# Side-chain replacements in a nanobody against MopA

The target is the bacterial molybdenum-pterin-binding protein MopA: MSQPPVLRLRIVFPGHGMVGPGKAELLRRISETGSIAAAGRAMGMSYKRAWQLVDTMNAMFGEPVVISTRGGTKGGGAEVTDTGRAVLDAYAGAVAAAEKASAAEVARMADLLGDMSGGK

The starting nanobody, numbered sequentially along its chain, is: QVQLVESGGGLVQPGGRLRLSCAASGFTGSDGVMQWYRQSPGTERELVAAILLRWGIIDYGDSVKGRFTISRDNAKTTVYLEMNSLKPEDTATYYCSAMTKDGDYWGRGTQVTVSS

The predicted pose of the binder on its target:
Amino acid sequence: MSQPPVLRLRIVFPGHGMVGPGKAELLRRISETGSIAAAGRAMGMSYKRAWQLVDTMNAMFGEPVVISTRGGTKGGGAEVTDTGRAVLDAYAGAVAAAEKASAAEVARMADLLGDMSGGK
Amino acid sequence: QVQLVESGGGLVQPGGRLRLSCAASGFTGSDGVMQWYRQSPGTERELVAAILLRWGIIDYGDSVKGRFTISRDNAKTTVYLEMNSLKPEDTATYYCSAMTKDGDYWGRGTQVTVSS
């Protein structure tokens, strides 16, 4: 069966920056793993790119979205703040709403796609 | 011009400890990340530890977590790597790196050899 179309949403806040699928996925994976390095590896992303996205997001919002894990772990770590969770939830909601609202037009474009195979 | 100079490497027995230093000069910002990487012959360069300078966020590679500690001198752009419970597989050239919005910088490296 063919894979369904994928909507990749980029939300631009003029003067502040943008949130797209990469920043959202990185934030979600940091929430899951507690580590910027682990989150980046899971995405096939260099550590440099991962930390730059974190730095950008922390500077973009009124409060940091990622902070150090507090206290008793000697292995370091990162955690997503309430602000970071709110951003992640809002982005997921925006994508879901866009997917629902655009479904008919996306289906129309899908009907116009060319044949992937050379056979009948 | 940013320059990074590593020091503190050497020969140590298994179970031993070493402290590496990375002195930065020409580095004037508090932004970016300072990192330790290592590489053994025939292997890819591996992240050992990192600290995001503005946010104080610290990360470690899985193989060194719990044994190594990265720290910095808050008054200077000097970064340390305290290495405890050293194992033969920690033998490598250790590189300091600074990655900033203006560029990426690497030191020449310092050799750490863990052998009896």
């Amino acid at each position: 069966m063919s894979q369904p179309p994928v909507l990749r949403l980029r939300i631009v806040f003029p003067g502040h920056g943008m949130v797209g699928p990469g920043k959202a996925e990185l934030l979600r994976r940091i929430s899951e793993t507690g580590s910027i390095a682990a989150a980046g590896r899971a995405m096939g992303m260099s550590y440099k790119r991962a930390w730059q996205l974190v730095d950008t997001m922390n500077a973009m919002f009124g409060e940091p979205v990622v902070i150090s894990t507090r206290g008793g772990t000697k292995g370091g770590g990162a955690e997503v703040t309430d602000t970071g969770r709110a951003v992640l939830d809002a982005y997921a909601g925006a994508v879901a709403a866009a997917e629902k609202a655009s479904a008919a037009e996306v289906a129309r474009m899908a009907d116009l796609l060319g044949d992937m195979s050379g056979g009948k | 011009q940013v320059q990074l100079v590593e020091s503190g490497g050497g020969l140590v027995q298994p179970g031993g400890r070493l402290r590496l230093s990375c002195a930065a000069s020409g580095f004037t910002g508090s932004d970016g990340v300072m990192q330790w990487y290592r590489q053994s012959p025939g292997t890819e360069r591996e992240l050992v530890a990192a600290i995001l300078l503005r946010w104080g966020i610290i990360d470690y590679g899985d193989s060194v977590k719990g044994r190594f500690t990265i720290s910095r001198d808050n008054a200077k752009t000097t970064v340390y790597l305290e290495m405890n419970s050293l194992k033969p597989e920690d033998t490598a050239t250790y590189y300091c790196s600074a990655m900033t919005k203006d560029g990426d910088y690497w030191g020449r490296g310092t050799q750490v050899t863990v052998s009896s």

All structures and binding outcomes here come from computational prediction, and none has been measured.

Round 1. W55Y+D59F makes predicted binding much weaker, so the starting sequence remains the working design. In the binder's CDR2, W55 hydrogen-bonds to target D55 and rests against N58 and P64, while binder D59 hydrogen-bonds to target S35 and the backbone of I36 and A37. The variant has no reliable placement on the target. Phenylalanine cannot make the aspartate's hydrogen bonds, although either replacement could be responsible.

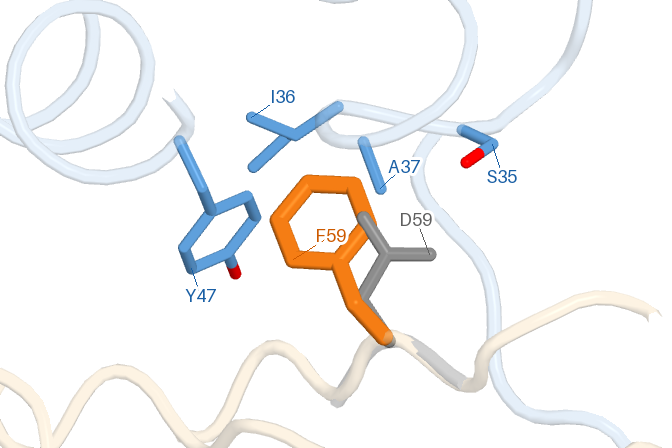
D59F laid onto the earlier design's pose near target S35, I36, A37 and Y47, with the old side chain gray, the new one orange and target residues blue. The close-ups each come from a single predicted structure, whose polar contacts are dashed; the description keeps to bonds found in a majority of the models.

Round 2. R54F+W55L+T100E is far inferior by the score and is dropped. Leucine at binder position 55 loses the hydrogen bond to target D55 and only grazes N58, V66 and S68. It is hydrophobic, but lacks tryptophan's broad ring and NH donor. Binder F54 finds no lasting contact, and E100 in CDR3 merely brushes target W51, so little appears to offset the loss.

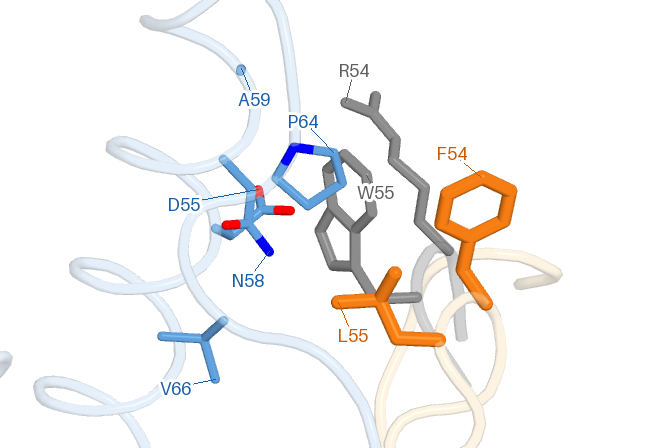
W55L and R54F with target D55, N58, A59, P64 and V66.

Round 3. G32A+D59G is expected to hurt and is not kept. Glycine at binder position 59 has no side chain, and the hydrogen bonds to target S35, I36 and A37 disappear. In CDR1, A32 loses the glycine's faint contact with target W51. Binder L52 and I57 pick up packing on target D55 and W51 respectively, apparently too little to compensate.

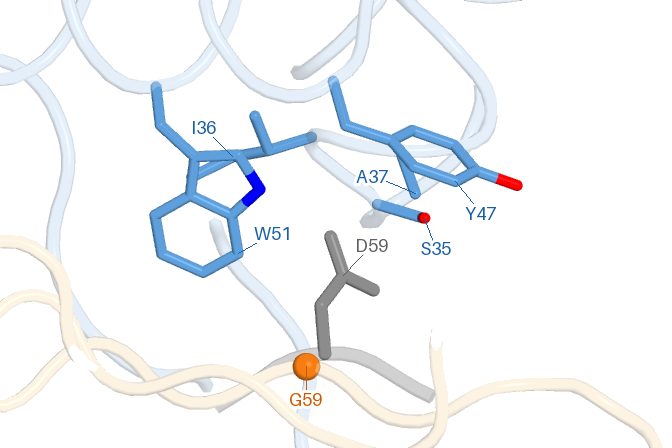
D59G with target S35, I36, A37, Y47 and W51.

Round 4. With I58L+G103D, predicted binding is stronger, and this becomes the working design. Binder I58 lay against target G76 and paired backbones with G77, whereas L58 makes a backbone hydrogen bond to S68. Binder L52 gains packing on target I36 and V54, and W55 on target D55, though D59 comes off target A37. Position 103 in CDR3 has no stable contact before or after. A resettling of CDR2 may explain the gain, but neither replacement is tested alone.

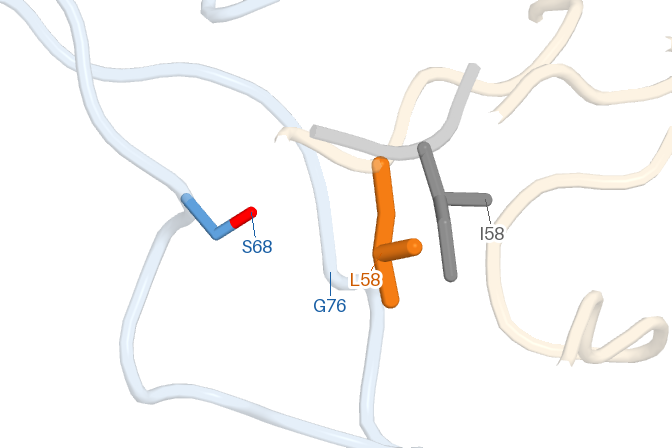
I58L with target S68 and G76.

Round 5. R54Y+D59H+T100K is expected to hurt badly, and the working design stands. Binder D59 now hydrogen-bonds to target Y47 as well as S35 and the I36 and A37 backbone, and T100 has a backbone hydrogen bond to target K48. The variant cannot be placed with confidence. Histidine may be a poor substitute for a compact carboxylate, and a lysine near target K48 could add repulsion.

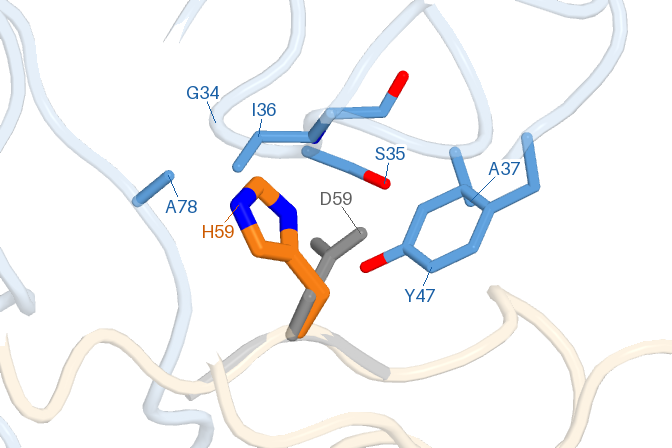
D59H laid onto the earlier design's pose near target G34, S35, I36, A37, Y47 and A78.

Round 6. Predicted binding is much weaker for D59S+K101R, which is set aside. Binder S59 keeps the hydrogen bond and packing with target Y47 but loses S35, I36 and A37, suggesting that one short hydroxyl cannot replace a carboxylate. R101 remains as marginal as the lysine was. Binder L58 and K65 also lose hydrogen bonds to target S68 and G34, respectively.

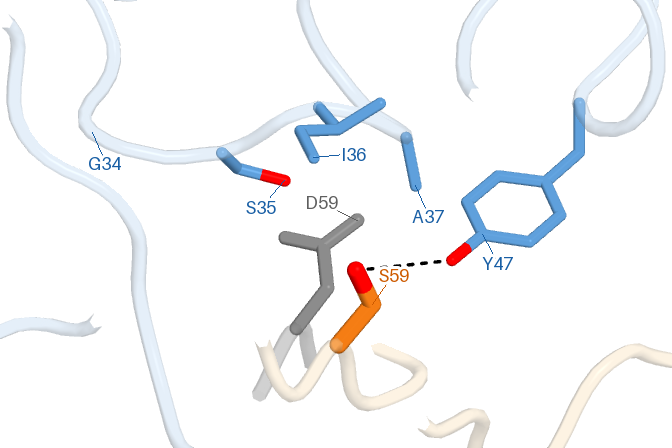
D59S with target G34, S35, I36, A37 and Y47.

Round 7. T100N+K101Y+D102E is superior by the score, and all three replacements enter the working design. Binder K101 only skimmed target K48, W51 and Q52. Y101 packs against W51 and Q52 and hydrogen-bonds to target D55 and the Q52 backbone, putting both its ring and its hydroxyl to use. Binder N100 preserves the backbone bond to target K48, which E102 grazes and D104 now packs against. The tyrosine is the likeliest contributor, though it is not isolated.

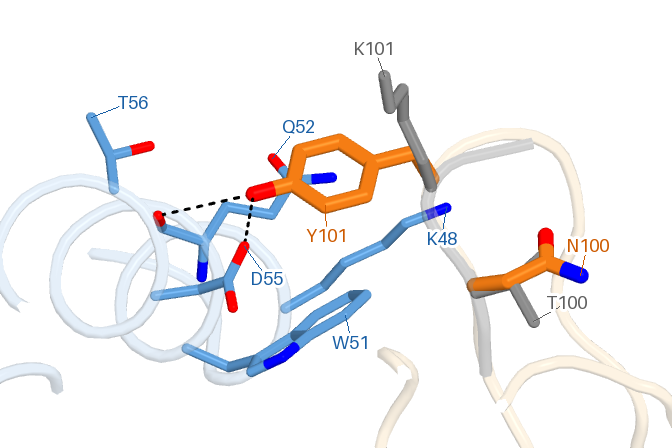
K101Y and T100N with target K48, W51, Q52, D55 and T56.

Round 8. L58A+D103Q is inferior by the score and is discarded. Binder A58 loses the backbone hydrogen bond to target S68, and D59 loses its bond to target Y47. Alanine has the same backbone atoms as leucine, so the larger side chain may help position this stretch of CDR2. Binder Q103 also gives up a negative charge and a faint contact with target K48.

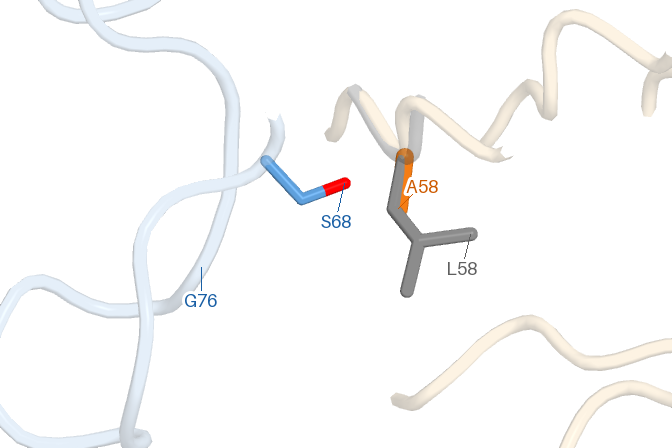
L58A with target S68 and G76.

Round 9. L52W+D59W+Y101T leaves predicted binding far weaker and is not adopted. Three contact points change together: binder L52 against target I36, W51 and V54, the hydrogen bonds of binder D59, and the ring of Y101 on target W51 and Q52. No dependable binding arrangement emerges. Two tryptophans may crowd the interface while threonine leaves a gap, but their effects cannot be separated.

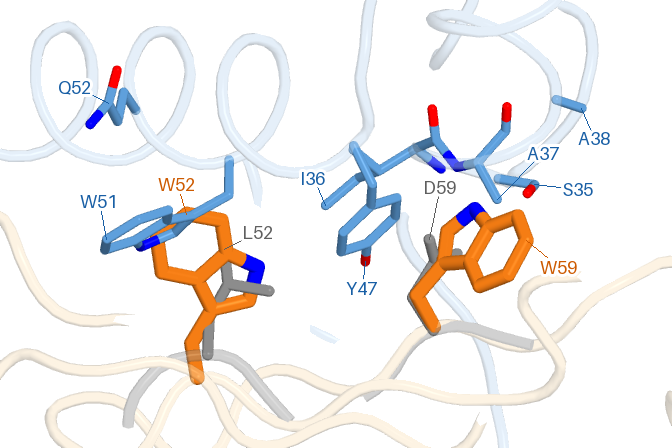
D59W and L52W laid onto the earlier design's pose near target S35, I36, A37, A38, Y47, W51 and Q52.

Round 10. R54K+N100D leaves predicted binding about the same, so the working design is unchanged. Binder R54 has by now formed a salt bridge with target D55, which K54 scarcely reaches. Binder D100 retains the backbone hydrogen bond to target K48, an interaction that needs no particular side chain. Either the salt bridge matters little, or the added negative charge near K48 offsets its loss.

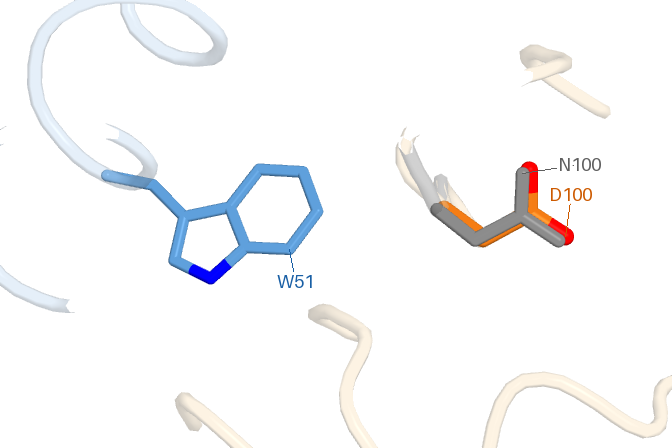
N100D with target W51.

Round 11. Q35L+W55T is expected to hurt, and neither replacement is retained. Binder L35 in CDR1 packs on target Y47, which the glutamine hardly met. However, T55 gives up the tryptophan's hydrogen bond to target D55 and its packing on N58, A59 and P64. Binder L52 also moves from target I36 and V54 to Y47. The added hydrophobic contacts seem not to repay the loss of the large ring.

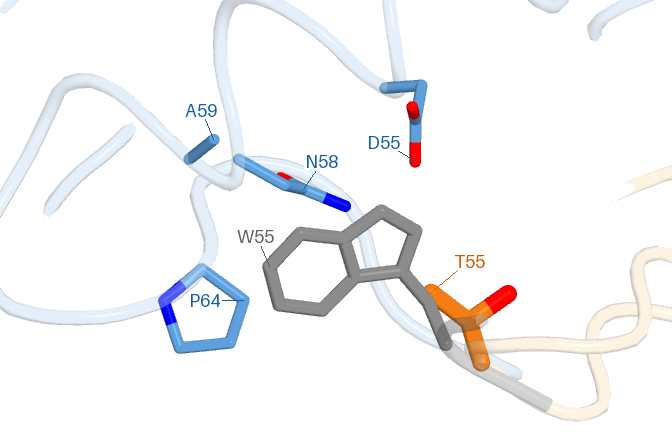
W55T with target D55, N58, A59 and P64.

Round 12. By the score, R54I+L58Q+Y101Q is greatly inferior, and the working design stays. Binder I54 cannot form the salt bridge to target D55, and Q101 hydrogen-bonds to target Q52 without the tyrosine's packing or its bond to D55. Binder W55 loses its hydrogen bond to that aspartate too, while M99 and D104 stop packing on target K48. Binder Q58 keeps the backbone bond to target S68, so the other two replacements are the likelier causes.

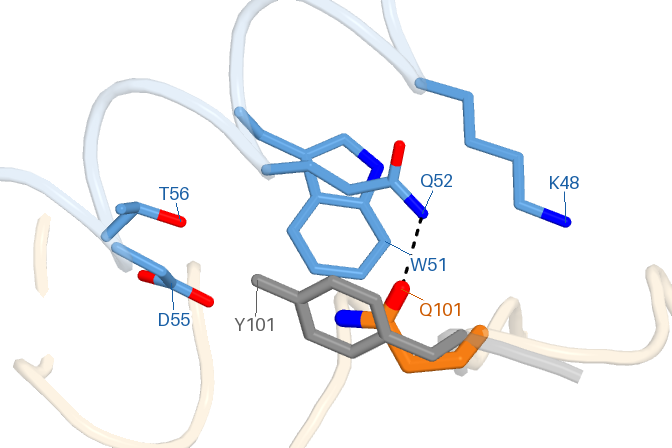
Y101Q with target K48, W51, Q52, D55 and T56.

Round 13. R54M+I57T+Y101T is expected to hurt severely and goes no further. It removes the binder's salt bridge to target D55 and its tyrosine ring on target W51. It also puts a smaller, polar residue where binder I57 packs against target V66 and I67. The prediction settles on no convincing complex, and any of these losses could contribute.

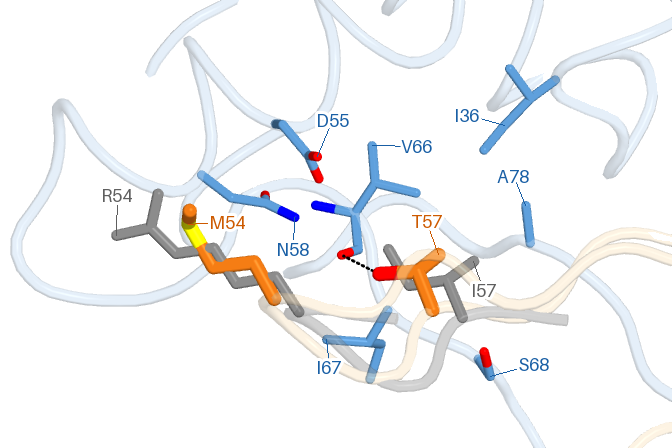
I57T and R54M with target I36, D55, N58, V66, I67, S68 and A78.

Round 14. G29F+L52F gives stronger predicted binding and becomes the working design. Binder F52 keeps the leucine's contacts with target I36, W51 and V54 and extends to Y47, a hydrophobic patch that suits an aromatic ring. Binder M99 gains packing on target Y47 and W51, and L58 on S68. In exchange, binder D59 lets go of target S35, and Y101 loses its bond to the target Q52 backbone. Position 29 in CDR1 has no lasting contact before or after, so any effect there would be indirect.

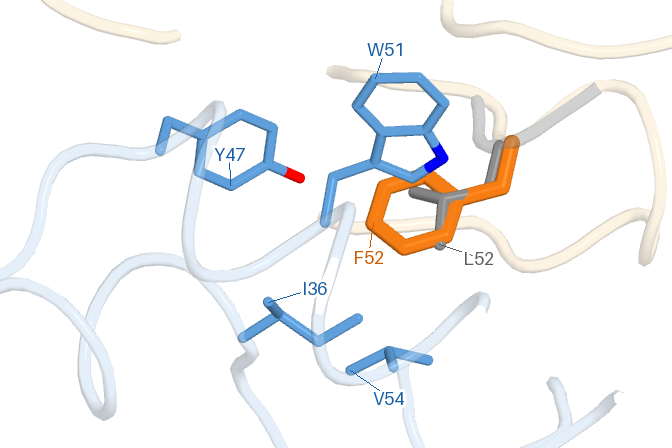
L52F with target I36, Y47, W51 and V54.

Round 15. Predicted binding becomes much weaker with D59N+E102D, and the pair is dropped. Binder E102 only brushes target K48, whereas D59 hydrogen-bonds to target Y47 and the I36 and A37 backbone. The variant has no trustworthy placement, even though asparagine nearly matches aspartate in shape. This suggests that the negative charge matters, as it often does beside backbone NH groups at the start of a helix, although E102D may share the blame.

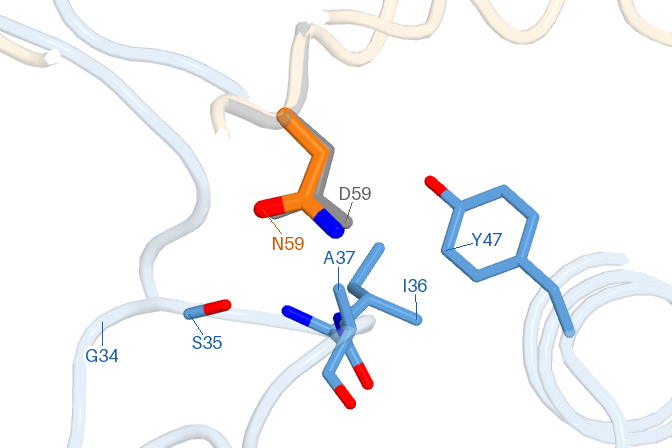
D59N laid onto the earlier design's pose near target G34, S35, I36, A37 and Y47.

Round 16. F52L+D104N is roughly level by the score, and the working design keeps F52 and D104. Binder L52 packs on target I36 and W51 but not Y47 or V54, and N104 turns the salt bridge with target K48 into a hydrogen bond. Binder D59 regains target S35, which may compensate. The tie cautions against crediting round 14 to F52 alone.

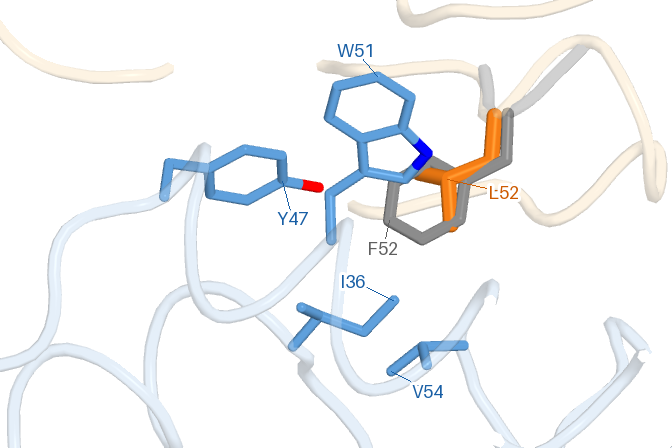
F52L with target I36, Y47, W51 and V54.

Round 17. R54K+I57Q is expected to hurt greatly and is not carried forward. Binder R54 bridged to target D55 and I57 packed on target V66 and I67, but the variant yields no reliable complex. Since R54K was tolerated alongside N100D in round 10, suspicion falls mainly on I57Q, which offers a polar amide to hydrophobic partners.

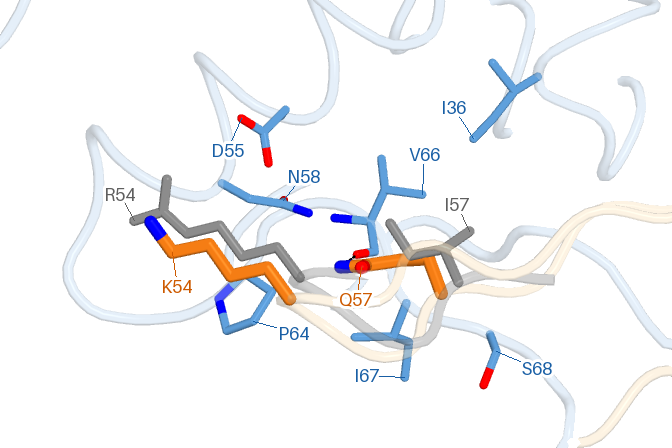
I57Q and R54K with target I36, D55, N58, P64, V66, I67 and S68.

Round 18. I57Y+N100F+D103S is far inferior by the score, leaving the working design in place. Again the binder cannot be positioned with confidence. Tyrosine may be too bulky for the space binder I57 occupies beside target V66 and I67. The other replacements add a large ring and remove a negative charge where binder N100 and D103 met target K48, so the cause remains uncertain.

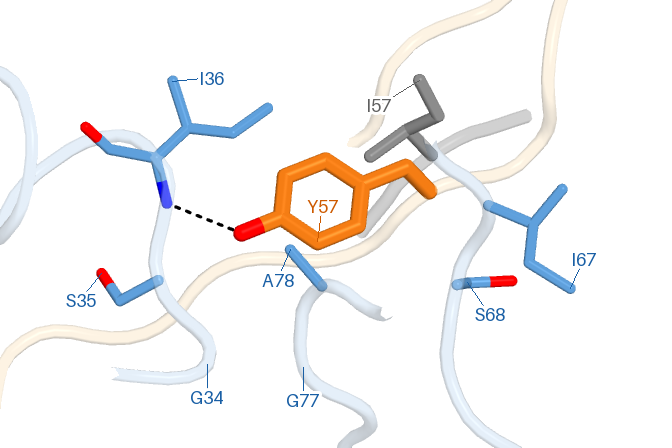
I57Y with target G34, S35, I36, I67, S68, G77 and A78.

The best design overall comes from round 14 and carries G29F+L52F+I58L+T100N+K101Y+D102E+G103D. It has a confidently modelled interface and much stronger predicted binding than the start.

Its sequence is: QVQLVESGGGLVQPGGRLRLSCAASGFTFSDGVMQWYRQSPGTERELVAAIFLRWGILDYGDSVKGRFTISRDNAKTTVYLEMNSLKPEDTATYYCSAMNYEDDYWGRGTQVTVSS

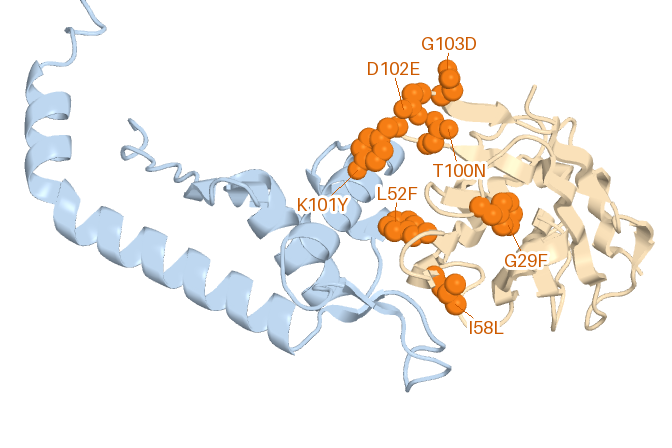
The whole final complex, with the target pale blue, the binder pale orange and side chains that differ from the start as orange spheres.

Against MopA, the predictions favor three features in the binder's CDR2: aspartate at 59 to accept hydrogen bonds from target Y47 and the I36 and A37 backbone, tryptophan at 55 to bond with target D55 and cover N58, A59 and P64, and isoleucine at 57 against target V66 and I67. Every variant that changes one of these fares worse, though always with other replacements present. Leucine at binder position 58 accompanies a backbone link to target S68.

They also favor hydrophobic cover for target Y47 and W51, supplied by binder V33, L47, A50, M99 and phenylalanine or leucine at 52. Tyrosine is preferred at binder position 101, where it packs on target W51 and Q52 and reaches D55. The salt bridges from binder R54 to target D55 and binder D104 to target K48 look more negotiable, since variants with K54 or N104 can hold level. The changes to avoid, by these predictions, are removing the carboxylate at binder position 59, giving up the rings at 55 or 101, and putting polar or bulky side chains at 57.